Edits to an antibody Fv directed at an acyl carrier protein

The target was the acyl carrier protein of Phenylobacterium aquaticum, or possibly one domain of it, and the binder was an antibody Fv. All structures and binding outcomes described here were computed by a structure prediction model, and none was measured experimentally.

Target sequence: MIERIRKLVAEFAGTNVDVGKLGDDGDLYRAGMTSHASVQLMLGLEEAFDIEFPEDLLTPDTFSSISAIAKALDGLGVGVAS

Starting binder: VH: DVQLQESGPSLVKPSQTLSLTCSVTGDSISLNVYSWIRKFPGNRLEYMGYVFWDGSVLYNPSLKSRISITRDTSKNQYYLDLNSVTTEDTATYYCANVITMYWGQGTLVTVSA VL: DIVLTQSPATLSVTPGNSVSLSCRASQSVERFLHWYQQKSHESPRLLIKYAHRLASGIPSRFRGRGRGTRFRLSINSVETEDFGMYFCQQLLSDPTTFGGGTKLEIK

Structure prediction before any mutation:
Amino acid sequence: MIERIRKLVAEFAGTNVDVGKLGDDGDLYRAGMTSHASVQLMLGLEEAFDIEFPEDLLTPDTFSSISAIAKALDGLGVGVAS
Amino acid sequence: DVQLQESGPSLVKPSQTLSLTCSVTGDSISLNVYSWIRKFPGNRLEYMGYVFWDGSVLYNPSLKSRISITRDTSKNQYYLDLNSVTTEDTATYYCANVITMYWGQGTLVTVSA
Amino acid sequence: DIVLTQSPATLSVTPGNSVSLSCRASQSVERFLHWYQQKSHESPRLLIKYAHRLASGIPSRFRGRGRGTRFRLSINSVETEDFGMYFCQQLLSDPTTFGGGTKLEIK
Repeated sequence: MIERIRKLVAEFAGTNVDVGKLGDDGDLYRAGMTSHASVQLMLGLEEAFDIEFPEDLLTPDTFSSISAIAKALDGLGVGVAS
Repeated sequence: DVQLQESGPSLVKPSQTLSLTCSVTGDSISLNVYSWIRKFPGNRLEYMGYVFWDGSVLYNPSLKSRISITRDTSKNQYYLDLNSVTTEDTATYYCANVITMYWGQGTLVTVSA
Repeated sequence: DIVLTQSPATLSVTPGNSVSLSCRASQSVERFLHWYQQKSHESPRLLIKYAHRLASGIPSRFRGRGRGTRFRLSINSVETEDFGMYFCQQLLSDPTTFGGGTKLEIK
């Protein structure tokens, strides 16, 4: 799961984000991800994992790091049943 | 349940500013992404712009010099101002949530002398 | 801007028959394509997300297919409630853009 999330972050979080230098807990917004890019990342995650984020997870904090994204996906049952 | 409702004048004169309000219930506009979309006579749809949870905006380049999208989080409303309108701006204007794809009912704005 | 071309412009069908609507993109949008239905005097309603995923509350007679530049929306056994306008939308490239629509009408 973490490696899939890293690939999607590299694809959608914007050209200013160097995923290779980013730890799993590294703050994506401090690393250069804009609010627009975070929406694109959210859409990319929904497509890739075949999910729909509930509205209570549609907050900036949910997409603030690779580990935060992983926690949200685990809470939705991704990686258990797929 | 999220609901969006457009309000504002149905008639605007050329060269004036078209101003619309979207009132949102069932969701906080500070937690989501909202947009203005318009439908021209002849059924062509155009995204006008987004306002993001942090208040930043992204405008359609074709409207960039004339458009302003703002919000008031205390009223849970966001707004469209379109400057220097012409008859070509006659359309049905919708507000919509970008992520859930919920649309308001739309409001027809006619630009006519 | 990515141009979405929908065909046919109008499709006449007898209820009970099946139809297929086309949406073509000027460049690849991968699977970032949504389909909407809009009936007279109503707002657009989301039918299909990400080219293939049925939106909540949408009947299983609707099916989306496609990837890249070519997409189809199928309706098996059209019902009288299905007549109206159908739009595709791409979400990969800004600004997001819509097709010109297909009108589904009774034959």

The site was largely helical. It included a polar patch at S35 and H36, the hydrophobic side chains of F12, V39, M42, L43 and the loop residue L58, and an acidic set comprising E11, E46, E47, D50, E52 and E55. Binder residues carry the prefix H: (heavy chain) or L: (light chain), and target residues carry none. Numbering is sequential along each chain and follows no antibody scheme. Each mutant was made from, and compared with, the parent sequence, meaning the best design up to that point.

1. L:E30R was predicted to be strongly favorable for binding. In CDR-L1, L:E30 had placed a negative charge close to E11, whereas arginine formed a salt bridge with it. Turning repulsion into attraction probably explained the gain. Nearby, L:H52 gained a hydrogen bond to D50, while L:R53 lost its packing on D50 and its hydrogen bond to the I51 backbone. This mutant became the parent sequence.

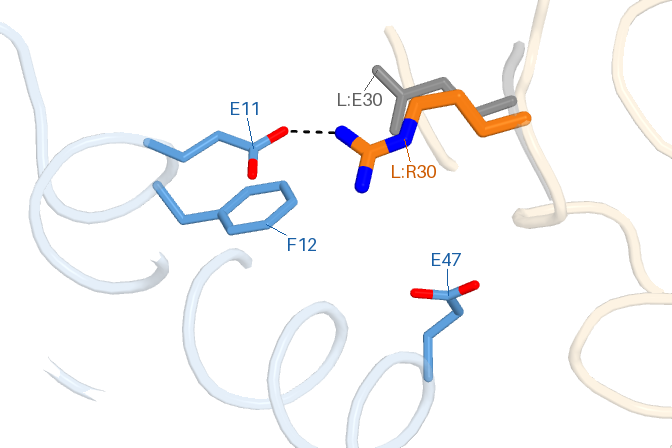
L:E30R is shown near E11, F12 and E47, with the old side chain in gray, the new one in orange and target residues in blue. Each close-up shows one of several predicted models, with close polar atoms joined by dashes; the discussion ignores those that don't recur across predictions.

2. The prediction for H:W53F+L:R30G was, in short, much worse. In CDR-H2, phenylalanine kept the tryptophan's packing on S35 and P60 but no longer reached V39. Glycine, having no side chain, gave up the salt bridge with E11, and L:F32 lost contact with F12. Either edit could have caused the decline, and neither was kept.

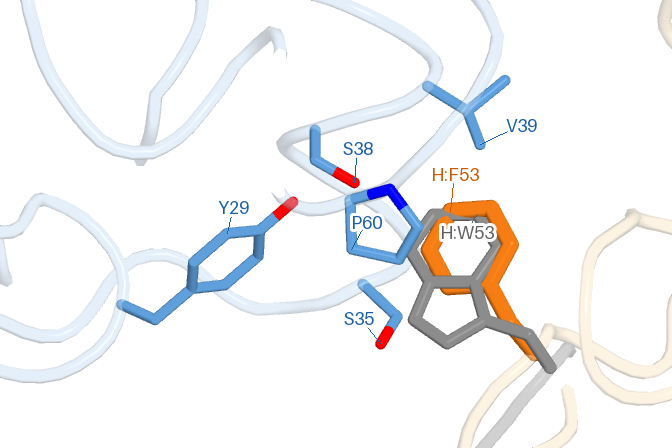
H:W53F is shown with Y29, S35, S38, V39 and P60.

3. With H:L58E+L:R53G in place, the binder was expected to hold the target far more loosely. H:L58 in CDR-H2 had packed against H36. L:R53 in CDR-L2 had formed a salt bridge with D50, hydrogen-bonded to its backbone and packed on I51. The mutant could not be placed reliably on the target, so its contacts were unknown. Adding a negative charge and removing a positive one plausibly suited this acidic protein poorly. The parent sequence was retained.

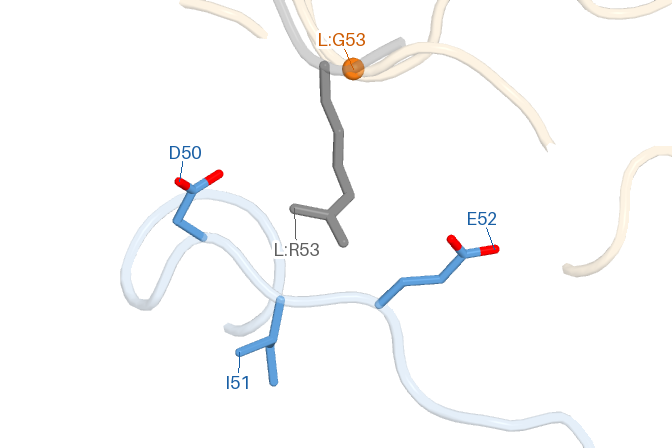
L:R53G is shown with D50, I51 and E52.

4. H:F52Y+L:Y50N was computed to be unfavorable. Tyrosine at H:52 in CDR-H2 preserved the packing on S35, H36 and V39 and added a hydrogen bond to H36. In CDR-L2, L:Y50 had lain against L43, E46 and E47 and hydrogen-bonded to E46, but the shorter asparagine only grazed them. The hydrogen bonds from H:S56 to S35 and from L:H52 to D50 also disappeared. Loss of the broad aromatic surface was a plausible cause, although the edits were not separated. Both were discarded.

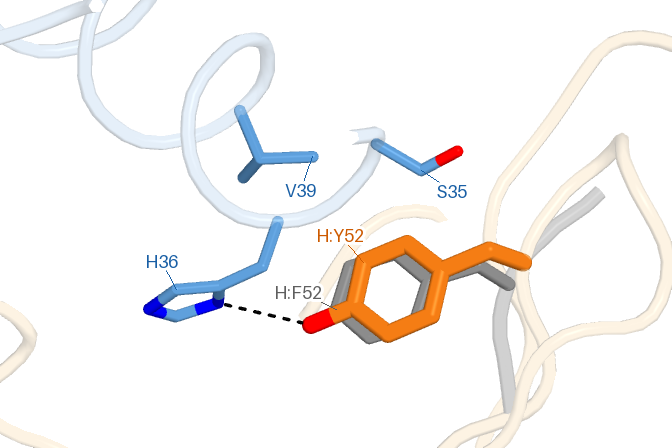
H:F52Y is shown with S35, H36 and V39.

5. Summed up briefly, H:D54H+L:R30L was predicted to be far worse. In the parent sequence, H:D54 in CDR-H2 made only marginal contact with S35, while L:R30 paired with E11. The model found no dependable binding arrangement for the mutant. Leucine, like glycine earlier, could not form the salt bridge, which fitted a preference for positive charge at L:30, but the bulkier histidine may also have contributed. The edits were not carried forward.

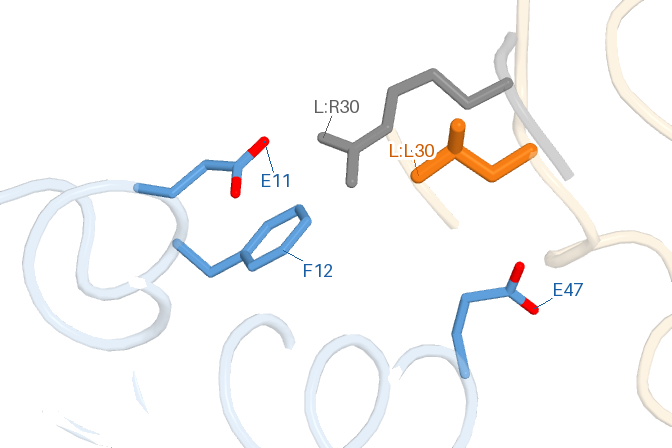
L:R30L is shown with E11, F12 and E47.

6. Once H:F52Y+L:L91E was introduced, the modelled binding became much weaker. H:F52 had packed on S35, H36 and V39, and L:L91 in CDR-L3 had lightly touched Q40 and L43. The mutant's position on the target was too uncertain to assign contacts. The same tyrosine had been accommodated in mutant 4, which cast suspicion on a glutamate placed beside hydrophobic L43. However, both tyrosine mutants fared poorly, so that edit could not be cleared. The parent sequence stood.

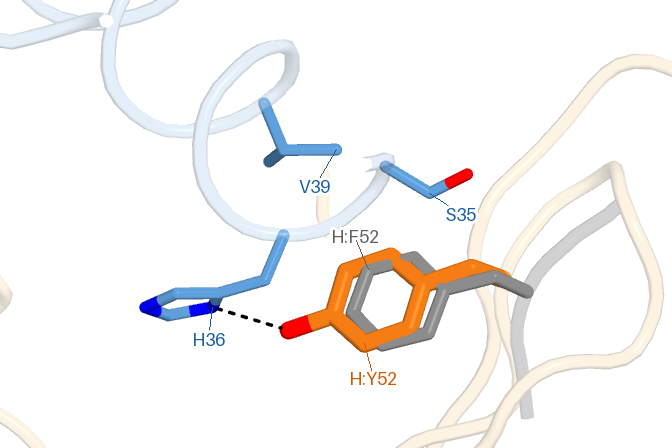
H:F52Y is shown in this mutant with S35, H36 and V39.

7. H:S28T had essentially no predicted effect. Neither serine nor threonine at this CDR-H1 position made persistent contact with the target, so the added methyl group apparently had nothing to engage. The parent sequence was unchanged.

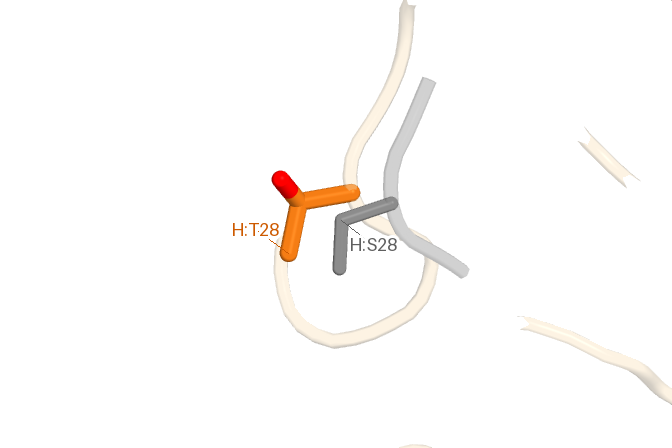
H:S28T is shown, with no target residue close enough to be drawn.

8. In a word, the prediction for H:I29V was neutral. This neighboring CDR-H1 residue lacked stable contact with the target both before and after the edit. Shortening it by one carbon appeared to be tolerated, but the mutant did not replace the parent sequence.

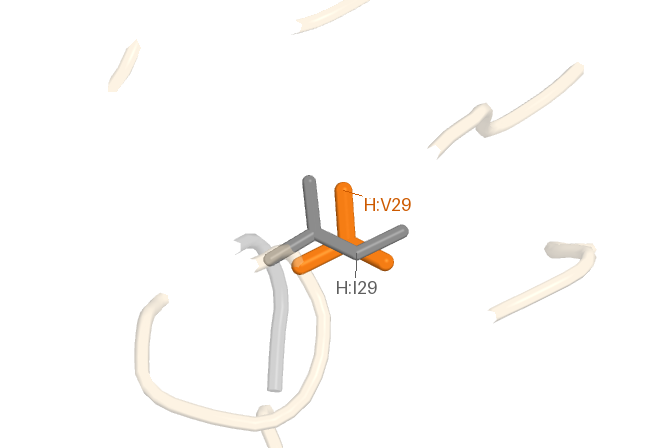
H:I29V is shown, with no target residue near enough to appear.

9. With H:I29V+H:V98F in place, the binder was predicted to bind more tightly. H:V29 again stayed clear of the target. In CDR-H3, H:V98 had made no lasting contact, but the larger phenylalanine reached V39 and packed against it. Because H:I29V alone had been neutral in the same parent sequence, the gain most likely came from the aromatic ring covering this hydrophobic spot. Both edits entered the parent sequence.

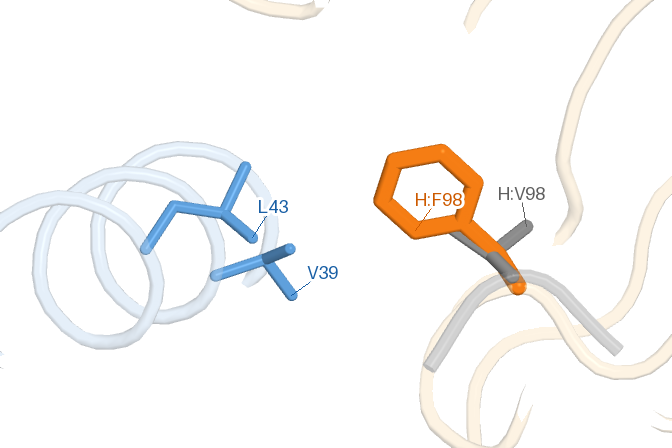
H:V98F is shown with V39 and L43.

10. H:D54N+H:I99T was computed to be strongly unfavorable. Asparagine kept the hydrogen bond that H:D54 made to S35 in the current parent sequence, and H:W53 gained one to S35 as H:S56 lost its own. In CDR-H3, H:I99 had packed on V39, M42 and L58, whereas threonine retained only M42. A hydroxyl group probably suited this nonpolar patch poorly, though a cost from H:D54N could not be excluded. Neither edit was retained.

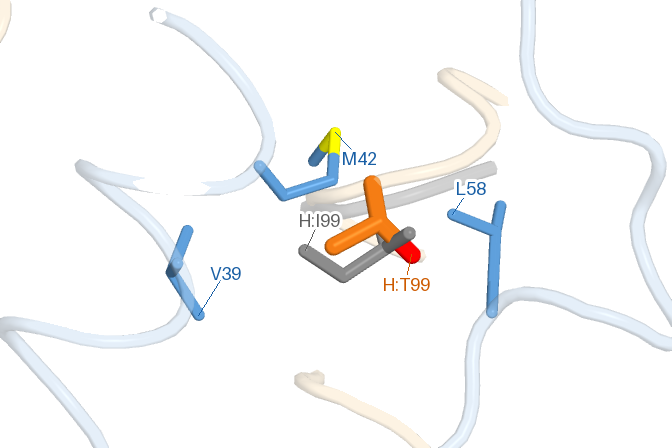
H:I99T is shown with V39, M42 and L58.

11. The short verdict on H:S56L+L:F32N was a far worse prediction. Leucine in CDR-H2 traded the serine's hydrogen bond to S35 for packing on H36, which H:Y50 now also contacted. In CDR-L1, L:F32 had covered F12, L43, G44 and E47, but asparagine merely brushed L43 and E47. L:Y50 and L:L91 also lost their packing on L43, and L:R31 exchanged its salt bridge with E47 for a backbone hydrogen bond. The results suggested that the aromatic ring helped hold the light chain against this helix, although its edit was not tested alone. The mutant was set aside.

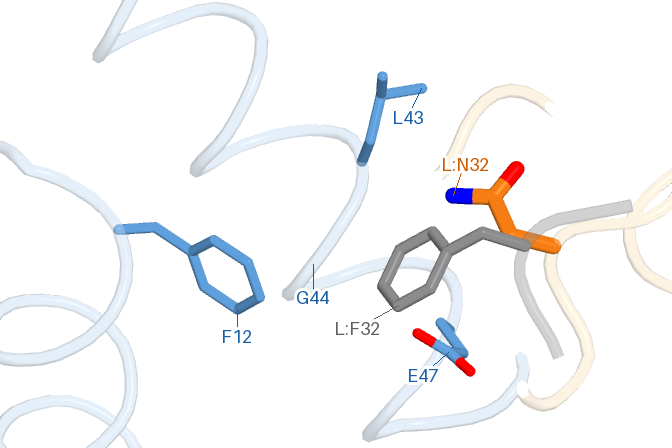
L:F32N is shown with F12, L43, G44 and E47.

12. After H:S56H+L:R53L was introduced, the expected binding was looser. Histidine lost the hydrogen bond to S35 and scarcely touched it. Leucine kept the packing on I51 but gave up the arginine's salt bridges with D50 and E52 and its hydrogen bond to the D50 backbone. A new salt bridge from L:R31 to D50 evidently did not make up the difference. As in mutant 3, the decline was consistent with this acidic loop favoring a positive partner, with the accompanying edit again confounding the result. The parent sequence was kept.

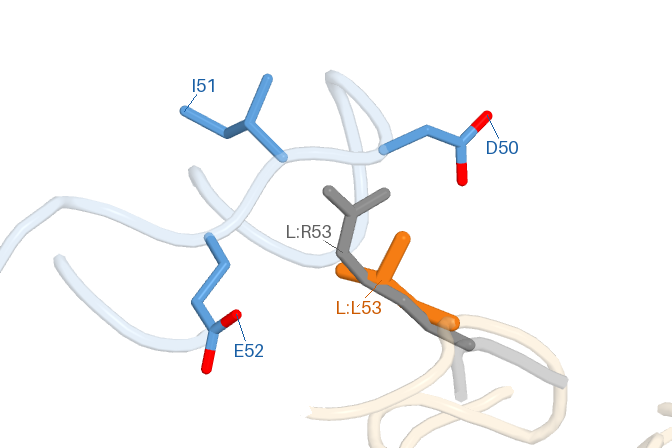
L:R53L is shown with D50, I51 and E52.

13. H:S28T+H:I99V was predicted to be favorable. Valine kept the packing on M42 and L58 but lost V39, and H:T28 now lightly touched E55. More of CDR-H1 engaged the target: H:V29 packed on E55 and L58, and H:L31 formed a backbone-to-backbone hydrogen bond with L58. L:R31 lost a hydrogen bond to the E47 backbone. A smaller residue at H:99 that remained nonpolar, unlike threonine, may have let CDR-H1 settle closer. H:S28T had been neutral alone, but only in an earlier parent sequence, so the credit could not be firmly assigned. This mutant became the parent sequence.

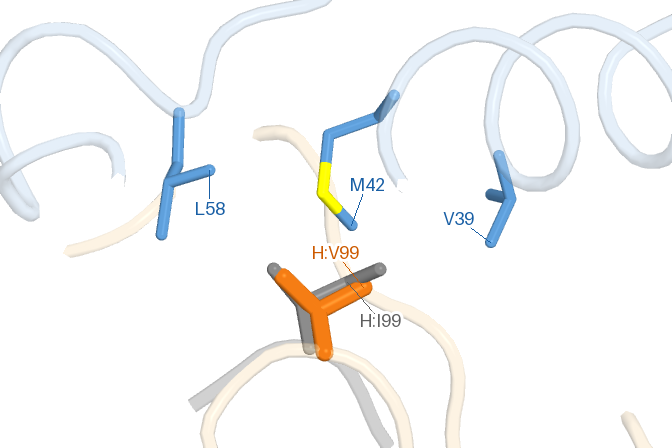
H:I99V is shown with V39, M42 and L58.

14. Put in one word, the computed outcome of H:V33A was neutral. In CDR-H1, the valine had only grazed V39, and alanine made no regular contact. H:L31 gained packing on M42, and H:W53 moved from V39 to pack on Y29 and hydrogen-bond to S38, while L:L91 lost L43. These changes may have roughly cancelled. The edit was not kept.

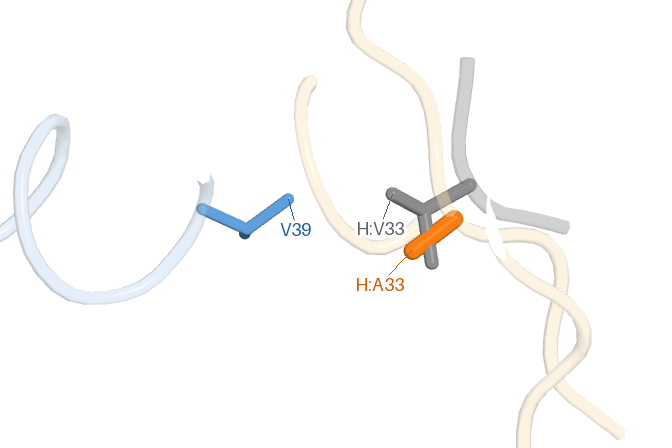
H:V33A is shown with V39.

15. With H:S56A+L:S93K in place, the binder was predicted to bind about as before. Alanine lost the hydrogen bond to S35, and neither serine nor lysine at L:93 in CDR-L3 engaged the target. H:L31 gained packing on M42, H:V33 packed on V39, and L:R31 regained its hydrogen bond to the E47 backbone. The H:S56 hydrogen bond therefore seemed dispensable or readily compensated, and its loss alone probably did not explain the earlier declines. The parent sequence was left unchanged.

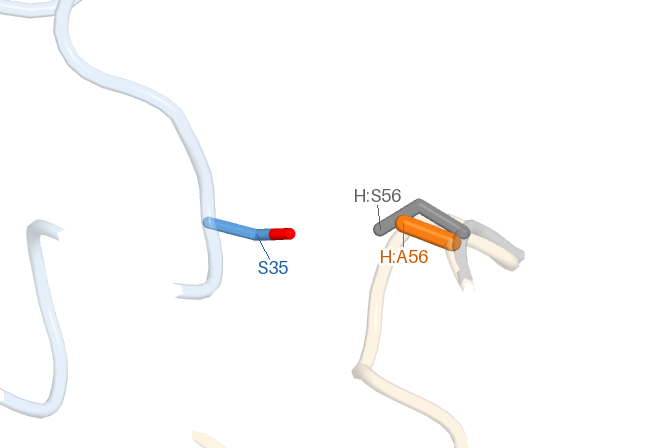
H:S56A is shown with S35.

The best design overall was mutant 13, carrying H:S28T+H:I29V+H:V98F+H:I99V+L:E30R. It was predicted to bind far better than the starting binder, and its interface was modelled with confidence.

Final binder: VH: DVQLQESGPSLVKPSQTLSLTCSVTGDTVSLNVYSWIRKFPGNRLEYMGYVFWDGSVLYNPSLKSRISITRDTSKNQYYLDLNSVTTEDTATYYCANFVTMYWGQGTLVTVSA VL: DIVLTQSPATLSVTPGNSVSLSCRASQSVRRFLHWYQQKSHESPRLLIKYAHRLASGIPSRFRGRGRGTRFRLSINSVETEDFGMYFCQQLLSDPTTFGGGTKLEIK

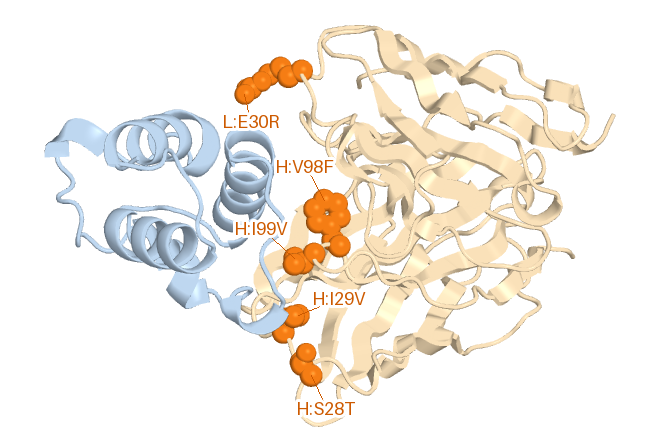
The whole final complex is shown with the target in pale blue, the binder in pale orange and the side chains that differ from the start as orange spheres.

Taken together, the predictions favored a hydrophobic center bordered by positive charge on the light-chain side. The clearest preference was for arginine at L:30, opposite E11. The final model also paired L:R53 with D50 and the framework residue L:K49 with E46 and E52. In the center, the predictions favored an aromatic ring at H:98 against V39 and L43, a compact nonpolar residue at H:99 against M42 and L58, and retention of the aromatic L:F32 and L:Y50 over L43 and E47. H:F52 and H:W53 covered S35 and V39, with hydrogen bonds from H:D54 and H:S56 to S35 and from L:D94 to H36. CDR-H1 lay along L58, where H:S30 and H:L31 made backbone hydrogen bonds and H:L31 also packed on T59, P60 and F63.

The predictions disfavored an acidic residue facing E11. With less certainty, because the edits came in pairs, they also argued against removing the arginines at L:30 and L:53, shrinking the contacting aromatic residues, and placing polar or acidic side chains at H:58, H:99 or L:91. Small residues at H:33 and H:56 appeared to be tolerated, and added positive charge seemed useful only where it could reach an acidic partner.